Mutating a nanobody against an Azospirillum response regulator

The target is a response regulator from Azospirillum, possibly a single domain of it: MPIRVLIIEDEPLIVLDLKAILGELGCEVAAVAGTAEEALEAAGRERLDLILADIRLPGPMDGIDAVKAIQARARIPVLFVTGNWRELRDRGLPDAMAIGKPYLPSVLRQAIQTVMGQTVTGNGR

The starting nanobody, numbered sequentially along its chain: QVQLQESGGGLVQAGGSLRLSCAASGSISNVSSVTWYRQAPGKQREWVATMLKSGILYYASSVEGRFTLSRDNAKNTVYLQMNSLKPEDTAVYYCNLYKDKVHYWGQGTQVTVSS

The two are predicted to dock like this:
């Protein structure tokens, strides 16, 4: 079964780029969310195997808030697409995987593979 | 335009309970989400819990199992039941409604949990 991905990102060109890389990896984009509220809706309706998240989103909840809310209900691997590792640490996600923007496609592909490999044995699907 | 009024805050001893209310000036049956935030002195605002229009509930890990969101559409009111309160729950609690792509905020209600 393909890996089902939620993309949390409000910039359309970045979304297109992430979709292209995910397609090349054989992943399925289950949903795209441009706000934290949309991300929560998608996570409530879809089975998800991976979240790709930006920190900055419009509205009072950002990408870190969205990820924390989703992970409180279900343990889903997350890759942040951000260079702000300090903010992830300071907001209670010190072990979160992240890559910076701009990113090389090969770096993003490797980061996705690494995050998926961090899943405990129950993810041998 | 929607106006919100929080109530139900106060001083309570650790282990106690409070129920916060967020009364809206209009119908809440069609809001996209209801969210509670809290802010302790000297700290950034912290997400607490969200109820989606669909009824799906999300809670911060720090409050999971102790806090419960609910609503009464007939009274246009959202509730946050807070049980097993800890001193770390001390904060001003804010209600937020997301409706028609606009966020509406109350002025907040103080919760103080003493040891």
């Amino acid at each position: 079964m393909p890996i089902r991905v939620l993309i949390i990102e409000d910039e359309p060109l970045i979304v297109l780029d992430l979709k292209a890389i995910l397609g090349e990896l054989g992943c399925e984009v289950a949903a795209v969310a441009g706000t934290a509220e949309e991300a929560l809706e998608a996570a409530g309706r879809e089975r998800l195997d991976l979240i790709l998240a930006d920190i900055r989103l419009p509205g009072p909840m950002d990408g870190i808030d969205a990820v924390k809310a989703i992970q409180a209900r279900a343990r889903i691997p997350v890759l942040f697409v951000t260079g702000n590792w300090r903010e992830l640490r300071d907001r209670g996600l010190p072990d979160a995987m992240a890559i910076g923007k701009p990113y090389l496609p090969s770096v993003l592909r490797q980061a996705i593979q690494t995050v998926m490999g961090q899943t405990v044995t129950g993810n041998g699907r | 335009q929607v106006q919100l009024q929080e109530s139900g805050g106060g001083l309570v001893q650790a282990g106690g309970s409070l129920r916060l209310s967020c009364a809206a000036s209009g119908s809440i049956s069609n809001v996209s989400s209801v969210t509670w935030y809290r802010q302790a002195p000297g700290k950034q605002r912290e997400w607490v819990a969200t109820m989606l229009k669909s009824g799906i509930l999300y809670y911060a890990s720090s409050v999971e199992g102790r806090f419960t969101l609910s609503r009464d559409n007939a009274k246009n009111t959202v509730y946050l039941q807070m049980n097993s309160l800890k001193p770390e729950d001390t904060a001003v609690y804010y209600c937020n409604l997301y409706k028609d792509k606009v966020h509406y905020w109350g002025q907040g209600t103080q919760v103080t949990v003493s040891s």

All structures and binding changes here are a computer model's predictions, not measurements.

1. Problem: The first mutant combines Ile56Asn in the binder's CDR2 with His103Ser in CDR3. Ile56 rests against target Gly44, and His103 against target Pro60. How do these polar replacements fare? Solution: The mutant comes out behind in the prediction. Asn56 finds no steady partner, and Ser103 only grazes target Gly59 and Pro60. Lost packing probably outweighs the hydrogen bonds gained elsewhere, though either mutation could be responsible.

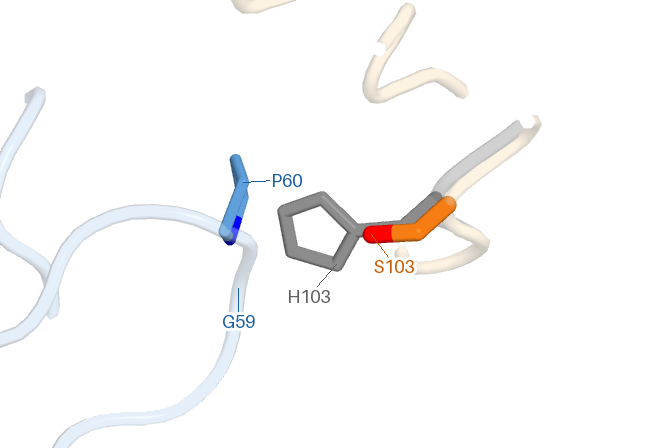
His103Ser near target Gly59 and Pro60, with the old binder overlaid on the new pose, the old side chain gray, the new one orange and target residues blue. The close-ups each come from a single predicted structure, whose polar contacts are dashed; the text counts only contacts that most of the models share.

2. Problem: Binder Tyr58, in CDR2, lies against target Leu40, Ala69, Ile70 and Arg73 and hydrogen-bonds to the backbone of Leu40 and Gly44. What does Tyr58Phe do? Solution: The prediction puts it behind the baseline, still the starting design. Phenylalanine keeps the ring contacts but lacks the hydroxyl, so the lost backbone hydrogen bonds are the likely cost.

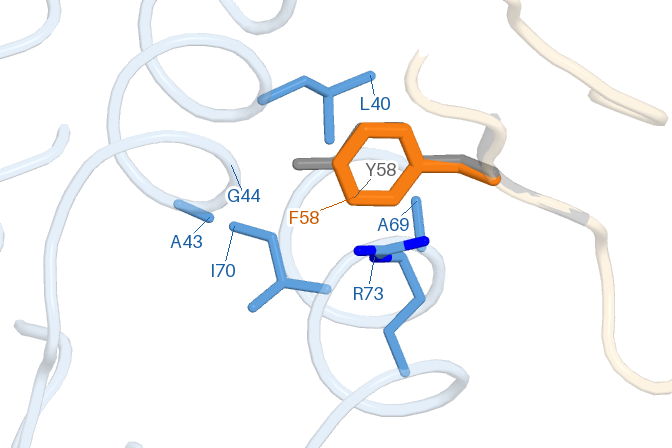
Tyr58Phe among target Leu40, Gly44, Ala69, Ile70 and Arg73.

3. Problem: Binder Ser32, in CDR1, has no steady contact with the target. What follows from Ser32Arg? Solution: This mutant comes out ahead in the prediction and becomes the baseline. Arg32 lies along target Glu41 and forms a salt bridge with it. A long, positive side chain appears to suit this acidic helix, which also carries Glu37 and Glu38.

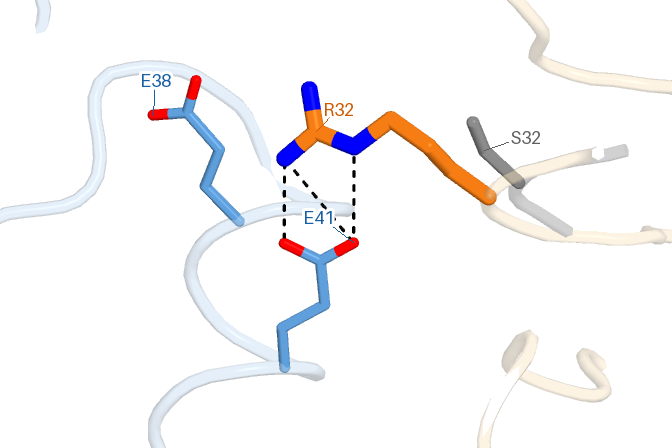
Ser32Arg with target Glu38 and Glu41.

4. Problem: Binder Tyr59, in CDR2, just brushes target Ala72, and Asn96, in CDR3, just brushes target Pro60. How does Tyr59Phe with Asn96Asp compare? Solution: The pair comes out ahead in the prediction, and both mutations are carried forward. Phe59 has no steady contact, while Asp96 meets Pro60 but sits near the like charge of target Glu37. The gain may be indirect: binder Thr35 now hydrogen-bonds to Glu37, and Arg32 leans on target Glu38, although Tyr58 loses its bond to target Leu40. Neither mutation can be credited alone.

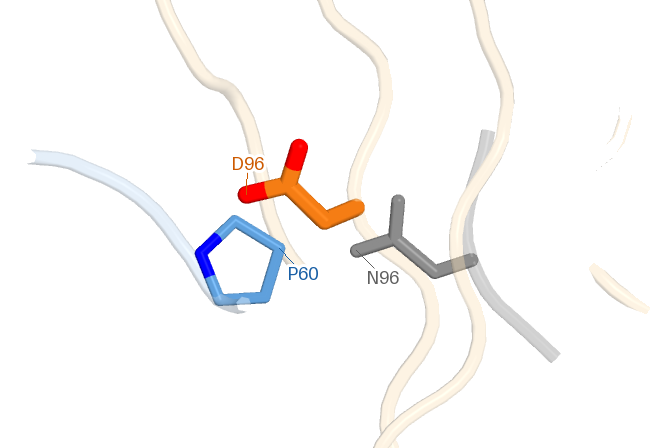
Asn96Asp beside target Pro60.

5. Problem: Binder Tyr58 now contacts target Leu40, Ala69 and Arg73, while Tyr98, in CDR3, touches target Thr35 and Glu38 and hydrogen-bonds to the latter. What happens with Tyr58Trp and Tyr98Val? Solution: The mutant lands far behind in the prediction. The model cannot place it reliably, so there are no new contacts to interpret. Tryptophan may crowd its site, and valine lacks both the reach and the hydroxyl of tyrosine.

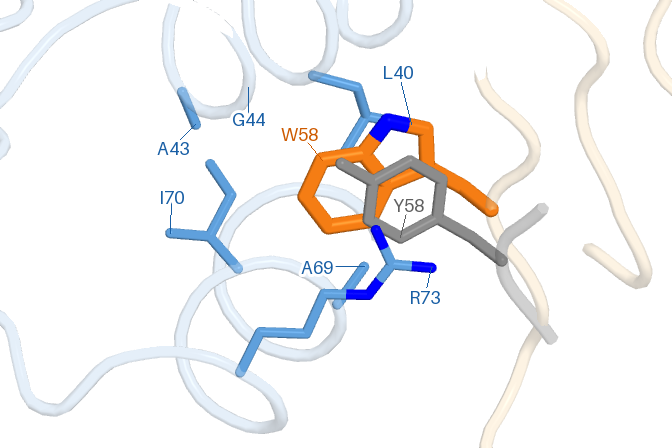
Tyr58Trp with target Leu40, Ala69, Arg73 and their neighbors.

6. Problem: The backbone of binder Leu57, in CDR2, hydrogen-bonds to target Arg73, and His103 sits against target Gly59 and Pro60. What is the effect of Leu57Asp with His103Ile? Solution: In the prediction it comes out far behind. Yet both positions keep those contacts, and Asp57 gains no salt bridge to Arg73. Binder Thr35 loses its hold on target Glu37 and Pro60, but other hydrogen bonds appear, so the contacts do not explain a drop this large.

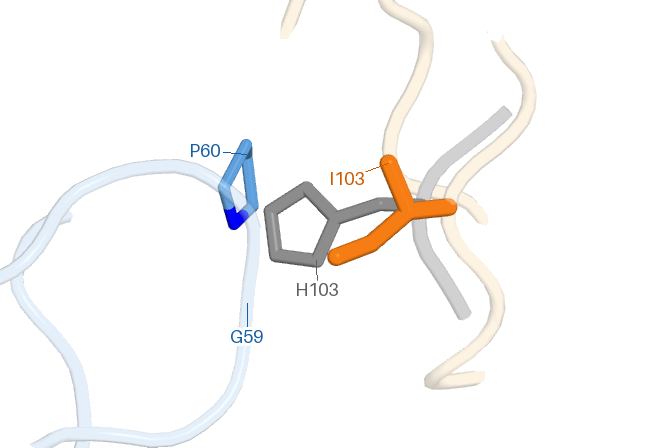
His103Ile near target Gly59 and Pro60, with the old binder overlaid on the new pose.

7. Problem: In the baseline, binder Arg32 forms salt bridges with target Glu38 and Glu41, and its CDR1 neighbor Ser33 touches target Glu37. Where does Arg32Asn with Ser33Ala stand? Solution: It comes out about level in the prediction, and the baseline stays. Asn32 hydrogen-bonds to Glu41, and Ala33 keeps the Glu37 contact. A neutral donor may partly stand in for arginine, or the alanine may offset a loss.

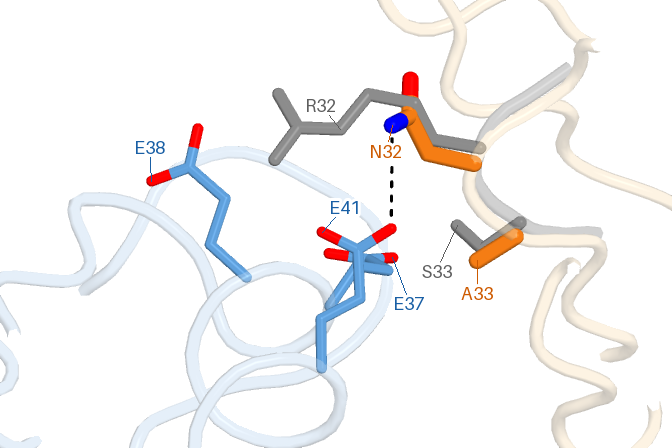
Arg32Asn and Ser33Ala with target Glu37, Glu38 and Glu41.

8. Problem: Binder Leu52, in CDR2, rests on target Leu40 and Glu41, and Tyr58 on Leu40, Ala69 and Arg73. How do Leu52Val and Tyr58Phe fare together? Solution: The prediction leaves this mutant far behind. Both new side chains keep the same partners, but the binder's Leu57 backbone lets go of Arg73. Trimming both residues may shift CDR2. Tyr58 shows no steady hydrogen bond in this baseline, so the explanation for mutant 2 does not simply carry over.

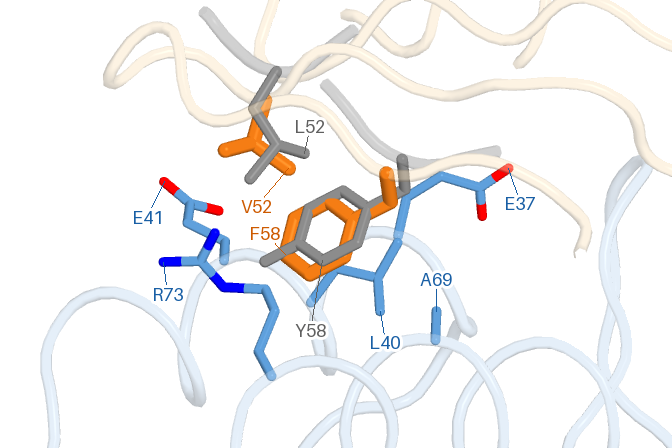
Tyr58Phe and Leu52Val with target Leu40, Glu41, Ala69 and Arg73.

9. Problem: Binder Ser33 touches target Glu37, while Tyr98 lies against target Thr35 and hydrogen-bonds to Glu38. What comes of Ser33Gly with Tyr98Arg? Solution: The pair comes out far behind in the prediction, with no trustworthy binding pose. Glycine may loosen CDR1, and arginine may be a poor substitute for a flat ring. Positive charge near the target's glutamates seems to be no guarantee of a gain.

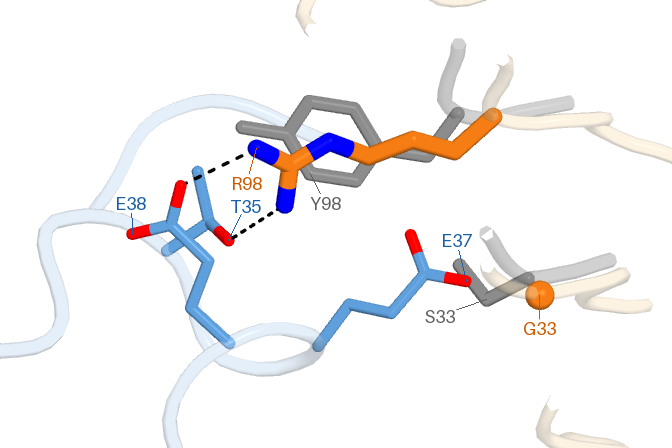
Tyr98Arg and Ser33Gly with target Thr35, Glu37 and Glu38.

10. Problem: Binder Leu57 bonds through its backbone to target Arg73, and Asp96 touches target Pro60, close to Glu37. What do Leu57Met and Asp96Glu do? Solution: They put the mutant far behind in the prediction. Met57 loses the backbone bond and only skims Arg73. Glu96 still meets Pro60 and keeps a negative charge near Glu37, which loses its contacts with binder Ser33 and Thr35. Either the weakened anchor or the longer acid could account for the fall.

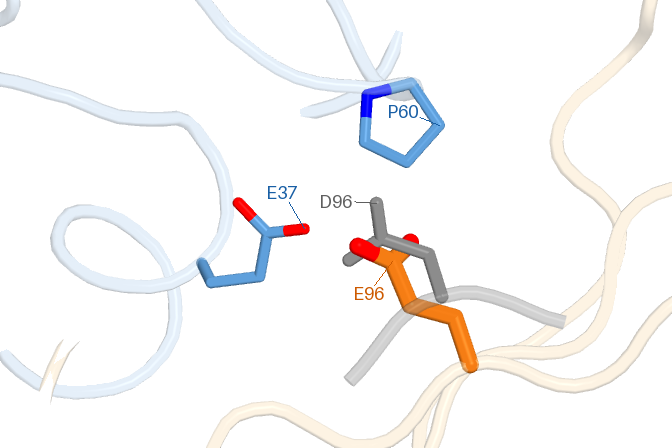
Asp96Glu with target Glu37 and Pro60.

11. Problem: The next mutant pairs Leu57Gly, at the binder's backbone link to target Arg73, with Tyr98Trp, where tyrosine touches target Thr35 and hydrogen-bonds to Glu38. How does it compare? Solution: It comes out behind in the prediction. Gly57 keeps the backbone bond. Trp98 spreads over target Glu37, Glu38 and Glu41 without a hydrogen bond, and binder Arg32 loses its salt bridge to Glu38. The larger ring may displace useful polar contacts, though the flexibility of glycine could also contribute.

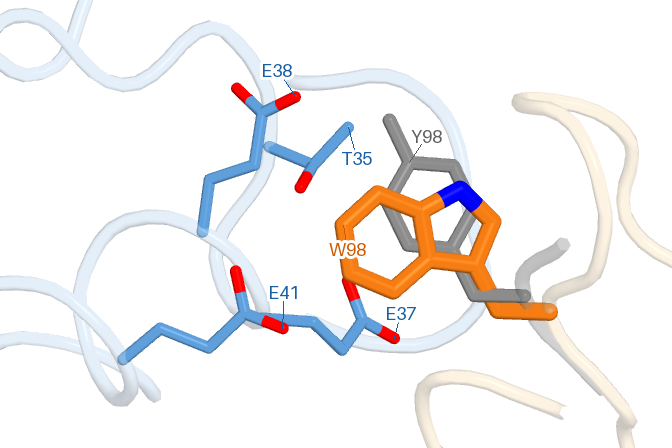
Tyr98Trp with target Thr35, Glu37, Glu38 and Glu41.

12. Problem: Binder Ile56 now makes only glancing contact with target Arg73, while Tyr58 covers target Leu40, Ala69 and Arg73. What results from Ile56Arg with Tyr58Ala? Solution: Far behind is where the prediction places it. Ala58 hardly reaches Leu40 and Ala69. Arg56 hydrogen-bonds to the Leu40 backbone but brings its positive charge against Arg73, and binder Lys101 loses a salt bridge to target Glu38. An uncovered hydrophobic patch and charge repulsion are both plausible causes.

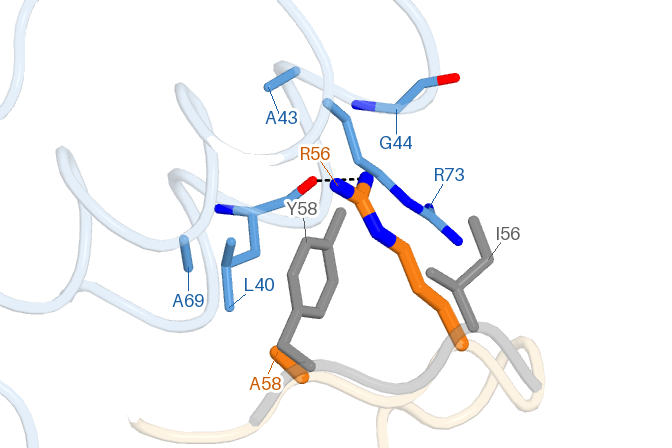
Tyr58Ala and Ile56Arg with target Leu40, Gly44, Ala69 and Arg73.

13. Problem: Binder Arg32 pairs with target Glu38 and Glu41. Binder Thr35, also in CDR1, hydrogen-bonds to target Glu37 and nestles against Pro60 and Met61. How does Arg32Asn with Thr35Met fare? Solution: This mutant comes out far behind in the prediction, and the model settles on no reliable pose. Since Arg32Asn is tolerated in mutant 7, albeit alongside Ser33Ala, suspicion falls on methionine, which may be too long for the space beside Pro60 and Met61.

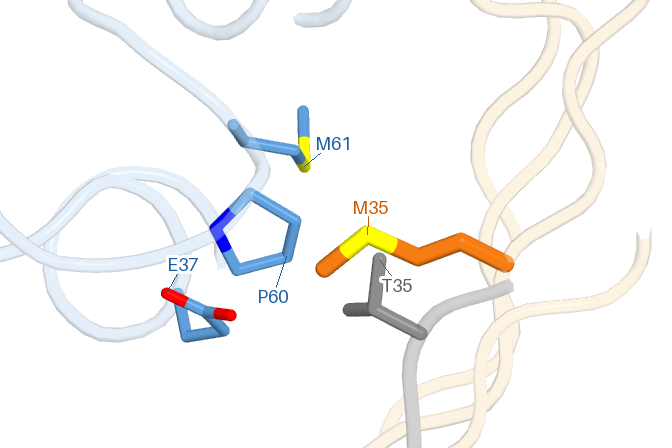
Thr35Met with target Glu37, Pro60 and Met61.

14. Problem: Binder Ser33 touches target Glu37, and Asp96 sits against target Pro60, near that same glutamate. What happens with Ser33Ala and Asp96Asn, which restores the starting residue? Solution: The mutant comes out ahead in the prediction and becomes the baseline. Ala33 still touches Glu37, and Asn96 keeps Pro60 without the like charge. Binder His103 now hydrogen-bonds to Glu37, while binder Thr35 no longer does. Relief of repulsion is plausible, but alanine may contribute, and aspartate is itself part of the gain in mutant 4.

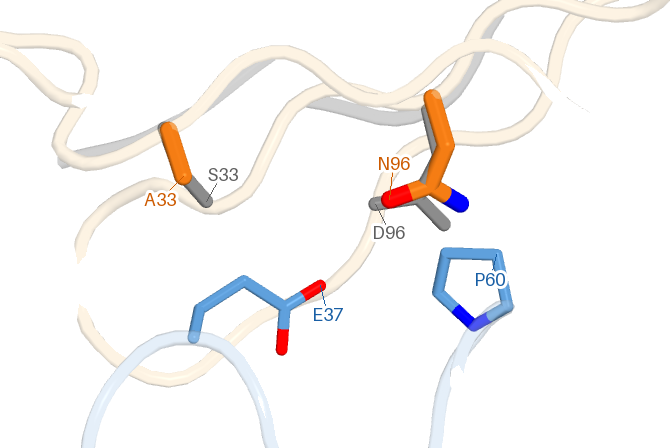
Asp96Asn and Ser33Ala with target Glu37 and Pro60.

15. Problem: Binder Tyr58 lies against target Leu40, Ala69 and Arg73. Tyr98 now spans target Thr35, Glu37 and Glu38, hydrogen-bonding to the last. What is the effect of Tyr58Asn with Tyr98Val? Solution: The prediction has it far behind, without a dependable pose. Removing both rings probably strips away much of the packing surface. Mutant 5 shares Tyr98Val and the same fate, but neither isolates that mutation.

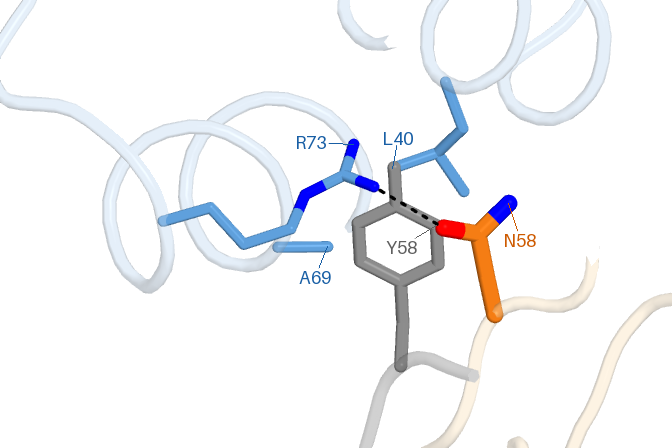
Tyr58Asn with target Leu40, Ala69 and Arg73.

16. Problem: Binder Arg32 forms salt bridges with target Glu38 and Glu41, and Asn96 touches target Pro60. Where does Arg32Gly with Asn96Gln stand? Solution: It comes out behind in the prediction, so the baseline stays. Gly32 has no steady contact. Gln96 keeps Pro60, but binder His103 no longer rests against Pro60 or target Glu37. The lost salt bridges are a likely cost, and the longer glutamine may also nudge the histidine aside.

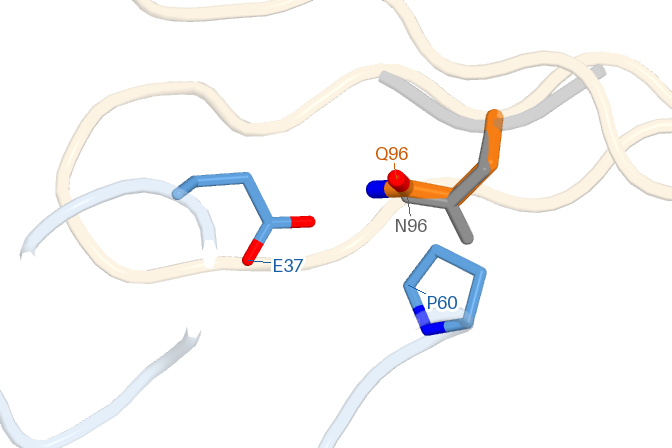
Asn96Gln with target Glu37 and Pro60.

The best design is mutant 14, which differs from the start by Ser32Arg, Ser33Ala and Tyr59Phe: QVQLQESGGGLVQAGGSLRLSCAASGSISNVRAVTWYRQAPGKQREWVATMLKSGILYFASSVEGRFTLSRDNAKNTVYLQMNSLKPEDTAVYYCNLYKDKVHYWGQGTQVTVSS

It comes out far ahead of the start in the prediction, with a confidently modelled interface.

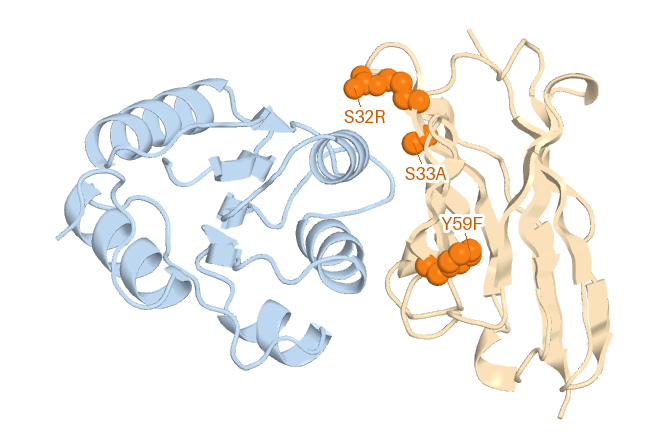
The final complex, with the target pale blue, the binder pale orange and the side chains that differ from the start as orange spheres.

Against the target's acidic Glu37, Glu38 and Glu41, the predictions favor positive charges and hydrogen-bond donors: binder Arg32, Lys101, His103 and Tyr98, with a small alanine at 33. Arg32 is the only gain shown in isolation. On the patch formed by target Leu40, Ala69 and Arg73, they favor tyrosine at binder position 58, supported by Leu52, Thr50 and the backbone hydrogen bond from Leu57. Around target Gly59, Pro60 and Met61, the preferred design has compact Thr35 and Asn96, flanked by framework Tyr37, Arg45, Trp47 and Trp105.

The predictions discourage replacing binder Tyr58, Tyr98, Leu57 or His103, lengthening the side chains at 35 or 96, and placing like charges beside target Glu37 or Arg73. Apart from Tyr58Phe, these cautions rest on paired mutations, so the share of each position remains uncertain.